The binder covered a mostly helical patch of the TnpV protein from Actinomycetes, where a tyrosine and a run of leucines lay among arginines and other polar side chains. The binder itself was a 66-residue miniprotein.

Target sequence: MNRYGEQAMTHWKEHKPQAFGELENPEEFFTALGEEISTEIETRARELAGQEPDGEGYLQRLQRLNTSRLTAEGEVLRERVLLDVEPDQE

Starting binder: MPPTPDEQRMIRQAQSIVRQMLAMGMSAEEALEMMEAAGAGVPDTERNRLEREIEAAVELEMYAAQ

This is the structural model for those sequences.
């Protein structure tokens, strides 16, 4: 299970305990969800990074890629994990 | 060939970024993949030096986290 699956599982335990308890195989469920999230993050990060600027050095590129991944991560987790919790009113 | 003061500063900044990646839960493998992607298009001499220092920093952080 990747870190996104673990984050989603922790979030469900805290905010959707009833739904969590209804899962027949939580490990399988969050492993699959984590892999889907990871794939979406990679796709979104590539889109956000866009074309590299001319004259970009190593540090600038590392920062741009890191920022793009962090942004994509927040967006995908919000869409796939946090928004599904809205029925709990928080 | 010793690193210039500017190169030393760049190495420290890269190490800081990698520490941030690891602190947020990124695996060392994921961090190394991002370092390889960042190295695309950078002159080999500069890239090789920075990558060695960053890889050493990643290994040290992983060892210290045990």
């Amino acid at each position: 299970m990747n870190r996104y699956g673990e984050q989603a599982m922790t979030h469900w335990k805290e905010h959707k305990p009833q739904a969590f308890g209804e899962l027949e195989n939580p490990e399988e469920f969050f492993t699959a969800l984590g892999e889907e999230i990871s794939t979406e993050i990679e796709t979104r990060a590539r889109e956000l990074a866009g074309q590299e600027p001319d004259g970009e050095g190593y540090l600038q590129r590392l920062q741009r890629l890191n920022t793009s991944r962090l942004t994509a991560e927040g967006e995908v987790l919000r869409e796939r994990v946090l928004l599904d919790v809205e029925p709990d009113q928080e | 060939m010793p690193p210039t003061p500017d190169e030393q500063r760049m190495i420290r900044q890269a190490q800081s970024i990698v520490r941030q990646m690891l602190a947020m839960g990124m695996s060392a493998e994921e961090a190394l993949e991002m370092m390889e992607a960042a190295g695309a298009g950078v002159p080999d001499t500069e890239r090789n030096r920075l990558e060695r220092e960053i890889e050493a920093a990643v290994e040290l952080e992983m060892y210290a986290a045990q």

Every structure here came from a model, and every effect on binding was computed from those structures rather than measured.

At the start, the binder's first helix lay along target L59, L62, Q63, N66 and L70. Its second helix reached from target Y58 and R61 to R3 and R69. Each mutant was made from the parent sequence, meaning the best design up to that point, and mutated residues always belonged to the binder.

## Q13→R and I17→K

In the first helix, Q13 rested on target L59, and I17 on L62, Q63 and N66. The modelled interface deteriorated, and no reliable pose emerged. Two positive charges were probably poor company for those leucines, though neither was tested alone.

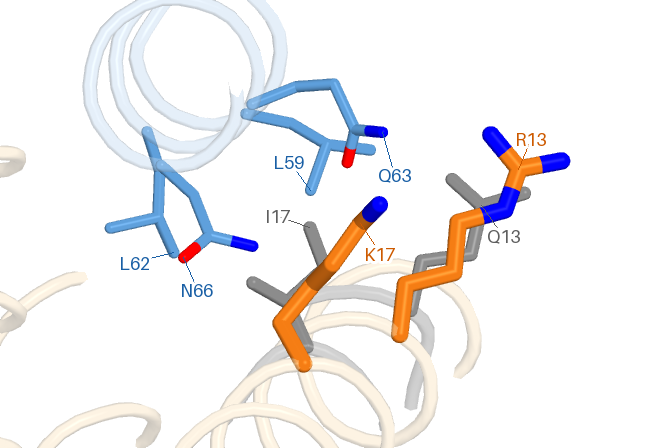
I17→K and Q13→R are overlaid on the parent pose near target L59, L62, Q63 and N66, with old side chains gray, new ones orange and target residues blue. The close-ups each come from a single predicted structure, whose polar contacts are dashed; the text follows the consensus of the predictions, so the two can differ.

## I17→M, M34→K, A38→V and L50→F

I17 touched target L62, Q63 and N66. In the second helix, M34 met target L65, N66 and R69, and A38 met Y58, R61 and L62, while binder L50 had no regular partner. The combination was predicted to be harmful, and its placement was uncertain. Lysine beside target R69, or valine in an alanine's space, could have been responsible.

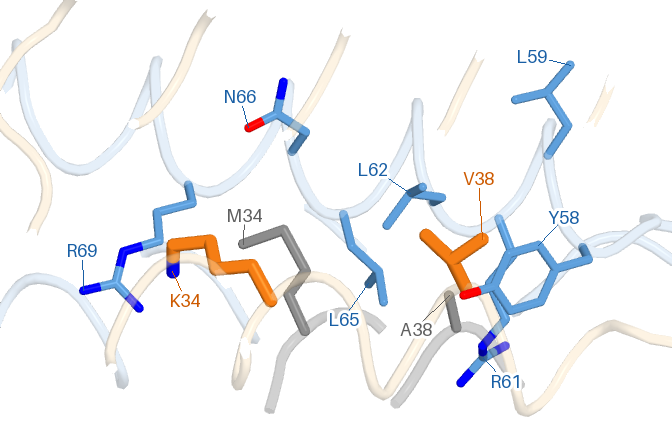
A38→V and M34→K are superimposed on the parent pose beside target Y58, R61, L62, L65 and R69.

## M21→K and E51→N

M21 lay against target L62 and N66, and E51, in the third helix, against target Y58. These mutations were expected to reduce affinity. The new contacts could not be resolved, but a charged lysine may have covered the leucine less well than nonpolar methionine.

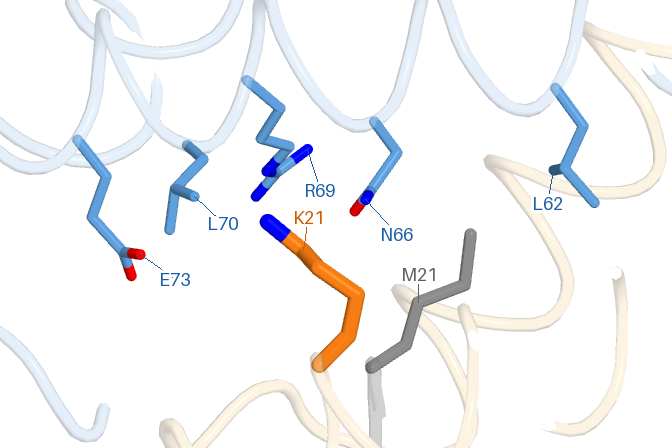
M21→K is shown with target L62, N66, R69, L70 and E73.

## Q13→W, M21→S, M26→K and A37→Q

Q13 contacted target L59, M21 contacted L62 and N66, and loop residue M26 grazed R3 and R69. The backbone of A37 hydrogen-bonded to target R61. With all four replaced, the modelled interface deteriorated and lacked a dependable pose. Tryptophan's bulk, serine's short reach and lysine's charge near arginines were all plausible causes.

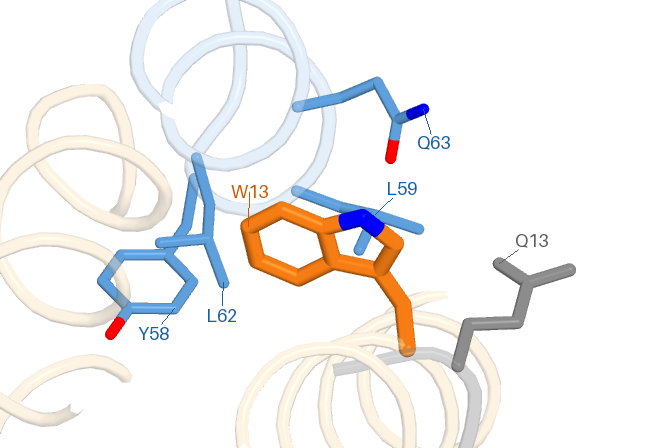
Q13→W is laid onto the parent pose near target Y58, L59, L62 and Q63.

## G25→W and E30→D

G25, in the loop after the first helix, brushed target R3, while E30 formed salt bridges with target R3 and R69. The pair was predicted to be harmful, with no trustworthy geometry. Aspartate kept the charge but perhaps lacked the reach, and the loop may have needed glycine's flexibility.

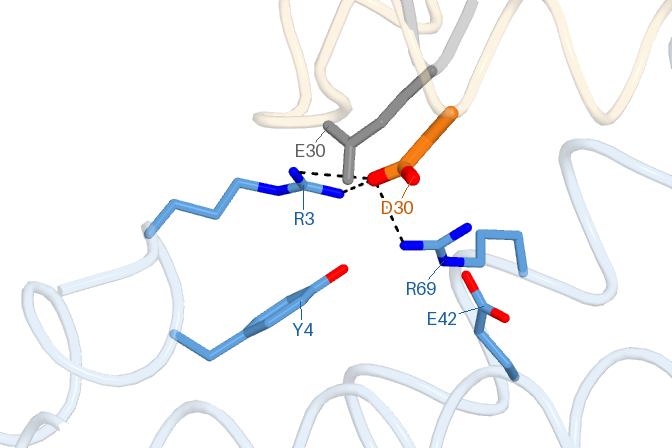
E30→D appears with target R3, Y4, E42 and R69.

## S27→T and M35→L

Loop residue S27 had no lasting target contact, and M35 made a backbone hydrogen bond to target Y58. The modelled interface improved, and this mutant became the parent sequence. T27 now skimmed target R3, while L35 packed against target L62 in place of the earlier bond. That leucine pairing plausibly buried more nonpolar surface, although threonine may have contributed.

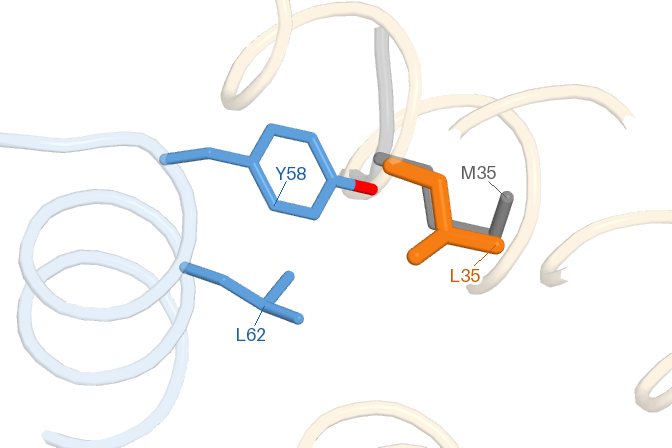
M35→L is shown beside target Y58 and L62.

## M21→R and E30→Q

M21 covered target L62 and N66, and E30 paired with target R3 and R69. The mutations were expected to reduce affinity sharply. No pose was convincing, but the chemistry suggested a reason: the binder lost a negative charge and gained a positive one while facing arginines.

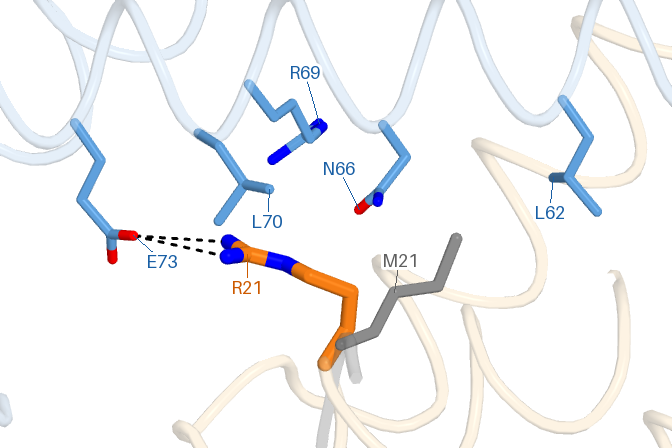
M21→R appears among target L62, N66, R69, L70 and E73.

## A37→E and R49→F

A37 bonded through its backbone to target R61, whereas R49, in the third helix, had no consistent contact. The pair was predicted to be harmless but brought no clear gain, so the parent sequence stayed. E37 leaned on target L65 instead, binder I17 picked up target Q63, and F49 remained unengaged. Gains and losses may have cancelled.

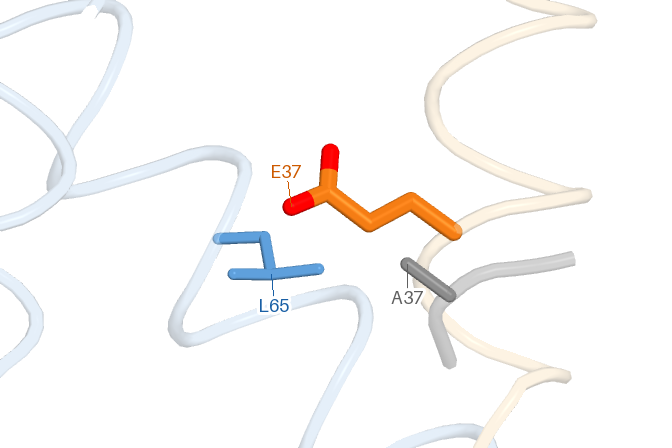
A37→E is shown next to target L65.

## A14→L and L50→Y

A14, in the first helix, lightly touched target L59 and L62, and L50 by now rested on target Y58. The modelled interface deteriorated, leaving the binder's position unclear. Both replacements were larger, so crowding was a reasonable guess.

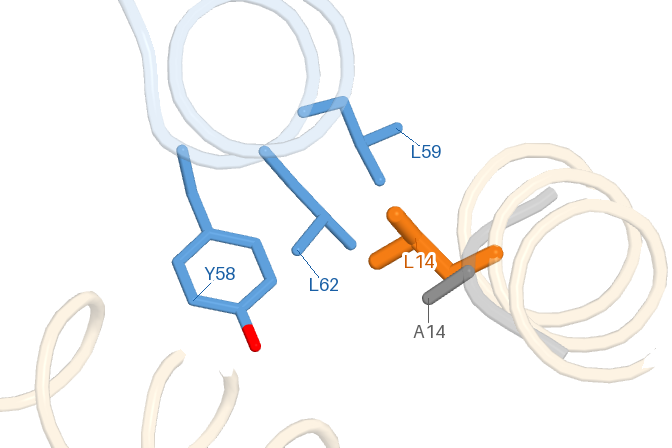
A14→L is overlaid on the parent pose with target Y58, L59 and L62.

## L35→Y and A38→P

L35 sat against target L62, and A38 nestled among target Y58, R61 and L62. Changing them was predicted to be harmful, and the mutant could not be placed reliably. Proline, which lacks a backbone amide hydrogen, may have disturbed the second helix, or tyrosine may have been too large.

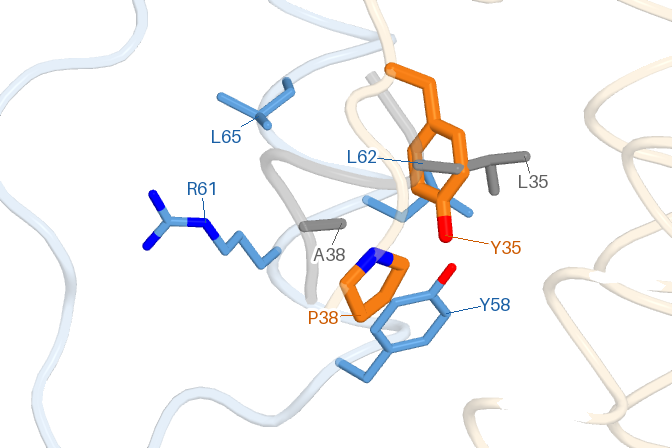
A38→P and L35→Y are laid onto the parent pose near target Y58, R61, L62 and L65.

## M26→S and T27→W

Both loop residues made only glancing contact, M26 with target R3 and R69, and T27 with R3. Lower affinity was expected for this mutant, whose pose remained unsettled. Such faint contacts did not explain the loss, though the loop's shape might have changed.

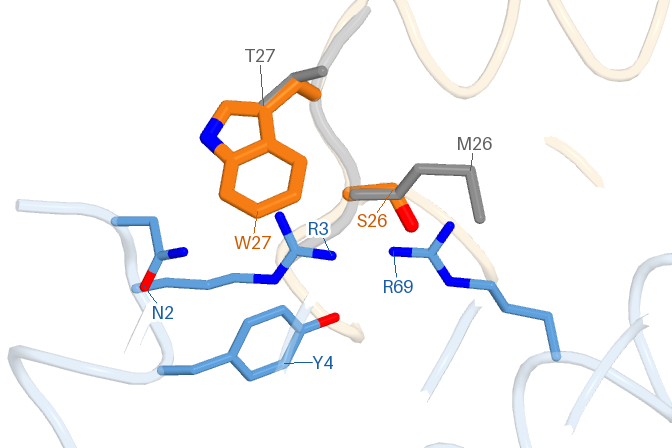
T27→W and M26→S are superimposed on the parent pose beside target N2, R3, Y4 and R69.

## Q20→R, M21→N, L35→F and A40→D

Q20 hydrogen-bonded to target N66, M21 touched L62 and N66, L35 touched L62, and A40 just reached R61. The modelled interface deteriorated, and no firm arrangement was found. The cover over target L62 may have suffered, with one partner turning polar and another growing bulkier.

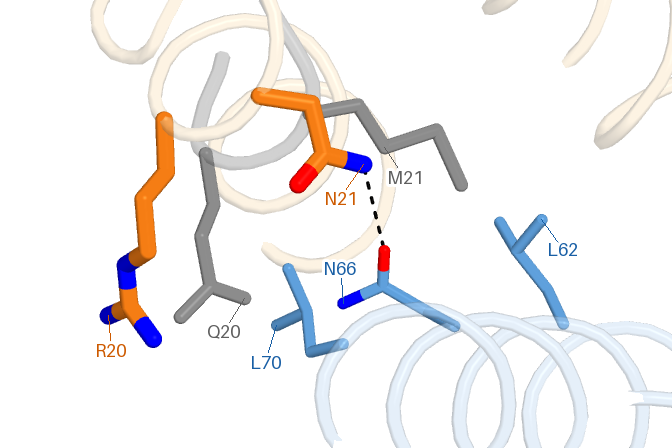
M21→N and Q20→R appear with target L62, N66 and L70.

## E30→N, M34→A, L35→N and L50→V

E30 bridged target R3 and R69, and M34 spread across target L62, L65, N66 and R69. L35 met target L62, and L50 met target Y58. This set was predicted to be very harmful. It gave no credible pose, but removing the charge while stripping nonpolar surface probably undermined several parts of the interface at once.

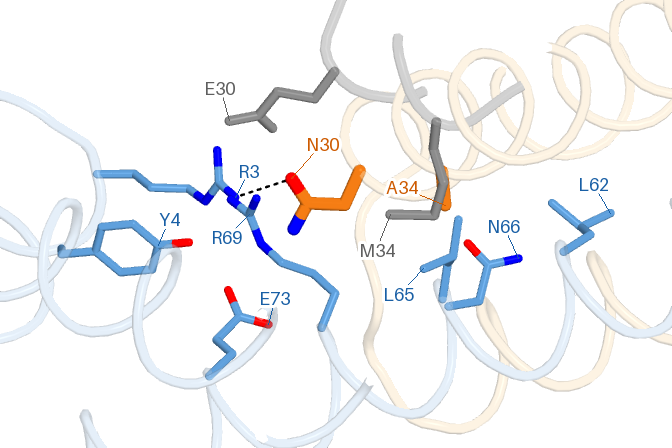
M34→A and E30→N are shown with target R3, L62, L65, N66 and R69.

## I17→K, M24→F, A37→Q and L50→Y

I17 lay on target L62 and N66, M24 on L70, and L50 on Y58, while A37's backbone bonded to R61. Together the mutations were expected to reduce affinity, and the new contacts were uncertain. I17→K, A37→Q and L50→Y had each appeared in an earlier setback, never alone, so lysine against a leucine remained only one suspect.

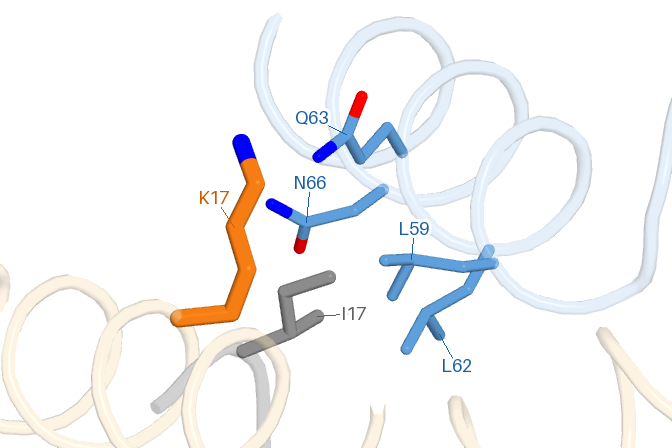
I17→K appears beside target L59, L62, Q63 and N66.

## M24→N and V58→I

M24, at the end of the first helix, touched target L70, and binder V58, in the fourth helix, had no stable target contact. The pair was predicted to be helpful and was carried forward. N24 still touched target L70 and I58 stayed unengaged, so the contacts did not account for the gain. An effect on the binder's own fold was possible.

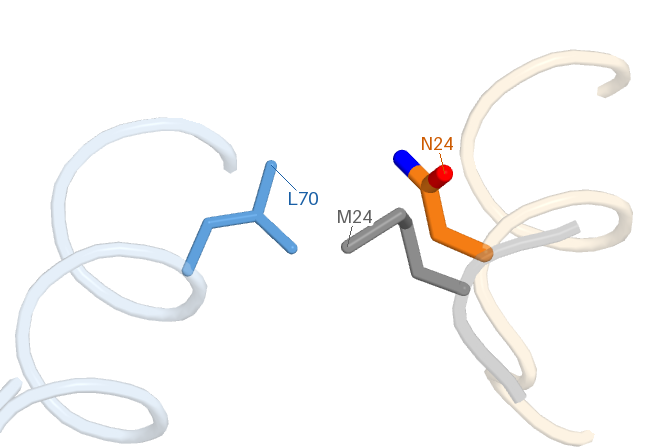
M24→N is shown against target L70.

## M1→S, Q15→K, M26→L and M34→L

M1 and Q15 had no regular target partners. M26 grazed target R3, N66 and R69, and M34 pressed on target L62, L65, N66 and R69. The modelled interface improved, and all four entered the parent sequence. L26 settled against target R69, while L34 touched its predecessor's partners only lightly, and binder E33 came near the like-charged target E42. Better packing from the loop may have outweighed those apparent costs, but no mutation was isolated.

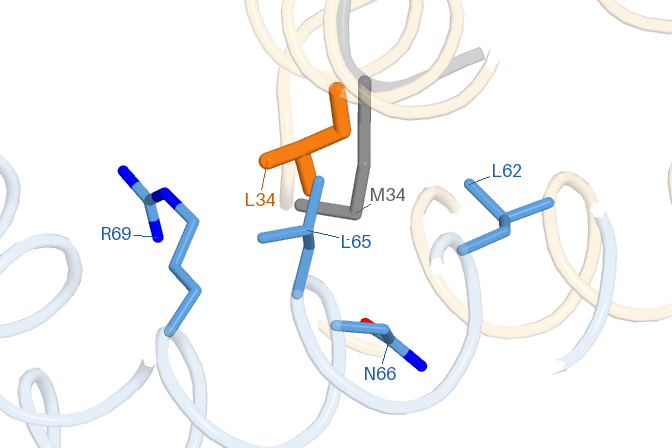
M34→L appears with target L62, L65, N66 and R69.

## Q20→F, E30→D, L34→I and A38→P

Q20 brushed target Q63 and N66, and L34 brushed L62, L65, N66 and R69. E30 held target R3 and R69, and A38 fitted against Y58, R61 and L62. The modelled interface deteriorated badly, with no dependable pose. Proline and β-branched isoleucine could have strained the second helix, while the shorter aspartate may have loosened the salt bridges.

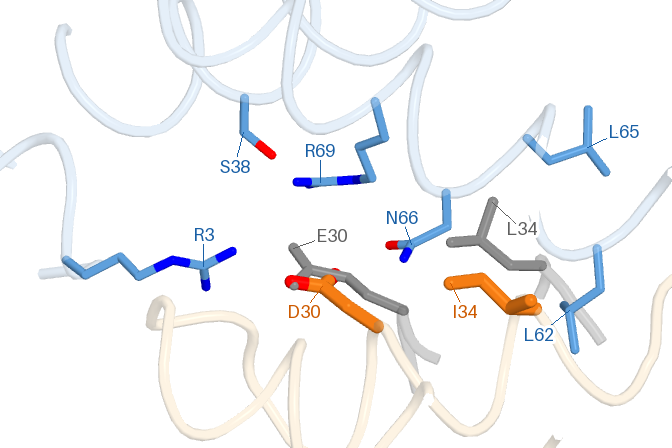
L34→I and E30→D are overlaid on the parent pose near target R3, L62, L65, N66 and R69.

## I54→S and A57→V

Loop residue I54 by now only skimmed target Y58, and A57, in the fourth helix, made no persistent contact. The mutations were expected to enhance affinity, and both were kept. S54 had no regular partner, but V57 packed against target Y58. Binder A14 closed onto target L59, and binder L34 onto target L65 and N66, although L26 lost its packing on target R69. Moving a nonpolar side chain from position 54 to 57 may have let the binder seat itself better.

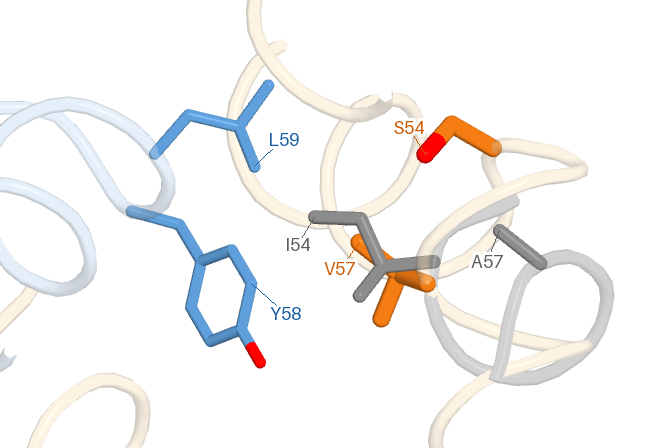
A57→V and I54→S are shown near target Y58 and L59, with the old binder laid onto the new pose.

## What the predictions favored

That last mutant was the best design, with a modelled interface far better than the starting one. It carried M1→S, Q15→K, M24→N, M26→L, S27→T, M34→L, M35→L, I54→S, A57→V and V58→I.

Final binder: SPPTPDEQRMIRQAKSIVRQMLANGLTAEEALELLEAAGAGVPDTERNRLERESEAVIELEMYAAQ

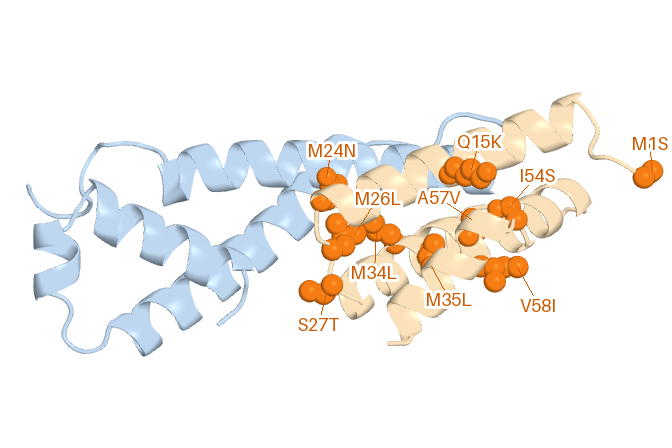
The final complex is shown with the target pale blue, the binder pale orange and the side chains that differ from the start as orange spheres.

The predictions favored nonpolar side chains of modest size over the target's leucines. Binder A14 and I17 covered L59, binder I17, M21 and L35 covered L62, and binder L34 covered L65. Target Y58 was a second focus, surrounded by binder A38, V42, N48, E51, R52 and V57. Polar contacts framed this packing: binder E30 bridged target R3 and R69, binder Q20 hydrogen-bonded to target Q63 and N66, and the backbone of binder A37 and A38 held target R61.

Because mutations always came in groups, the lessons for single positions remained inferences. The predictions favored keeping glutamate at binder position 30, alanine at 14 and 38, isoleucine at 17 and methionine at 21, together with leucine at 34 and 35 and valine at 57. They went against mutants that put positive charge over the leucine patch, made position 21 polar, shortened or neutralized E30, placed an aromatic ring at 35, or brought proline into the second helix.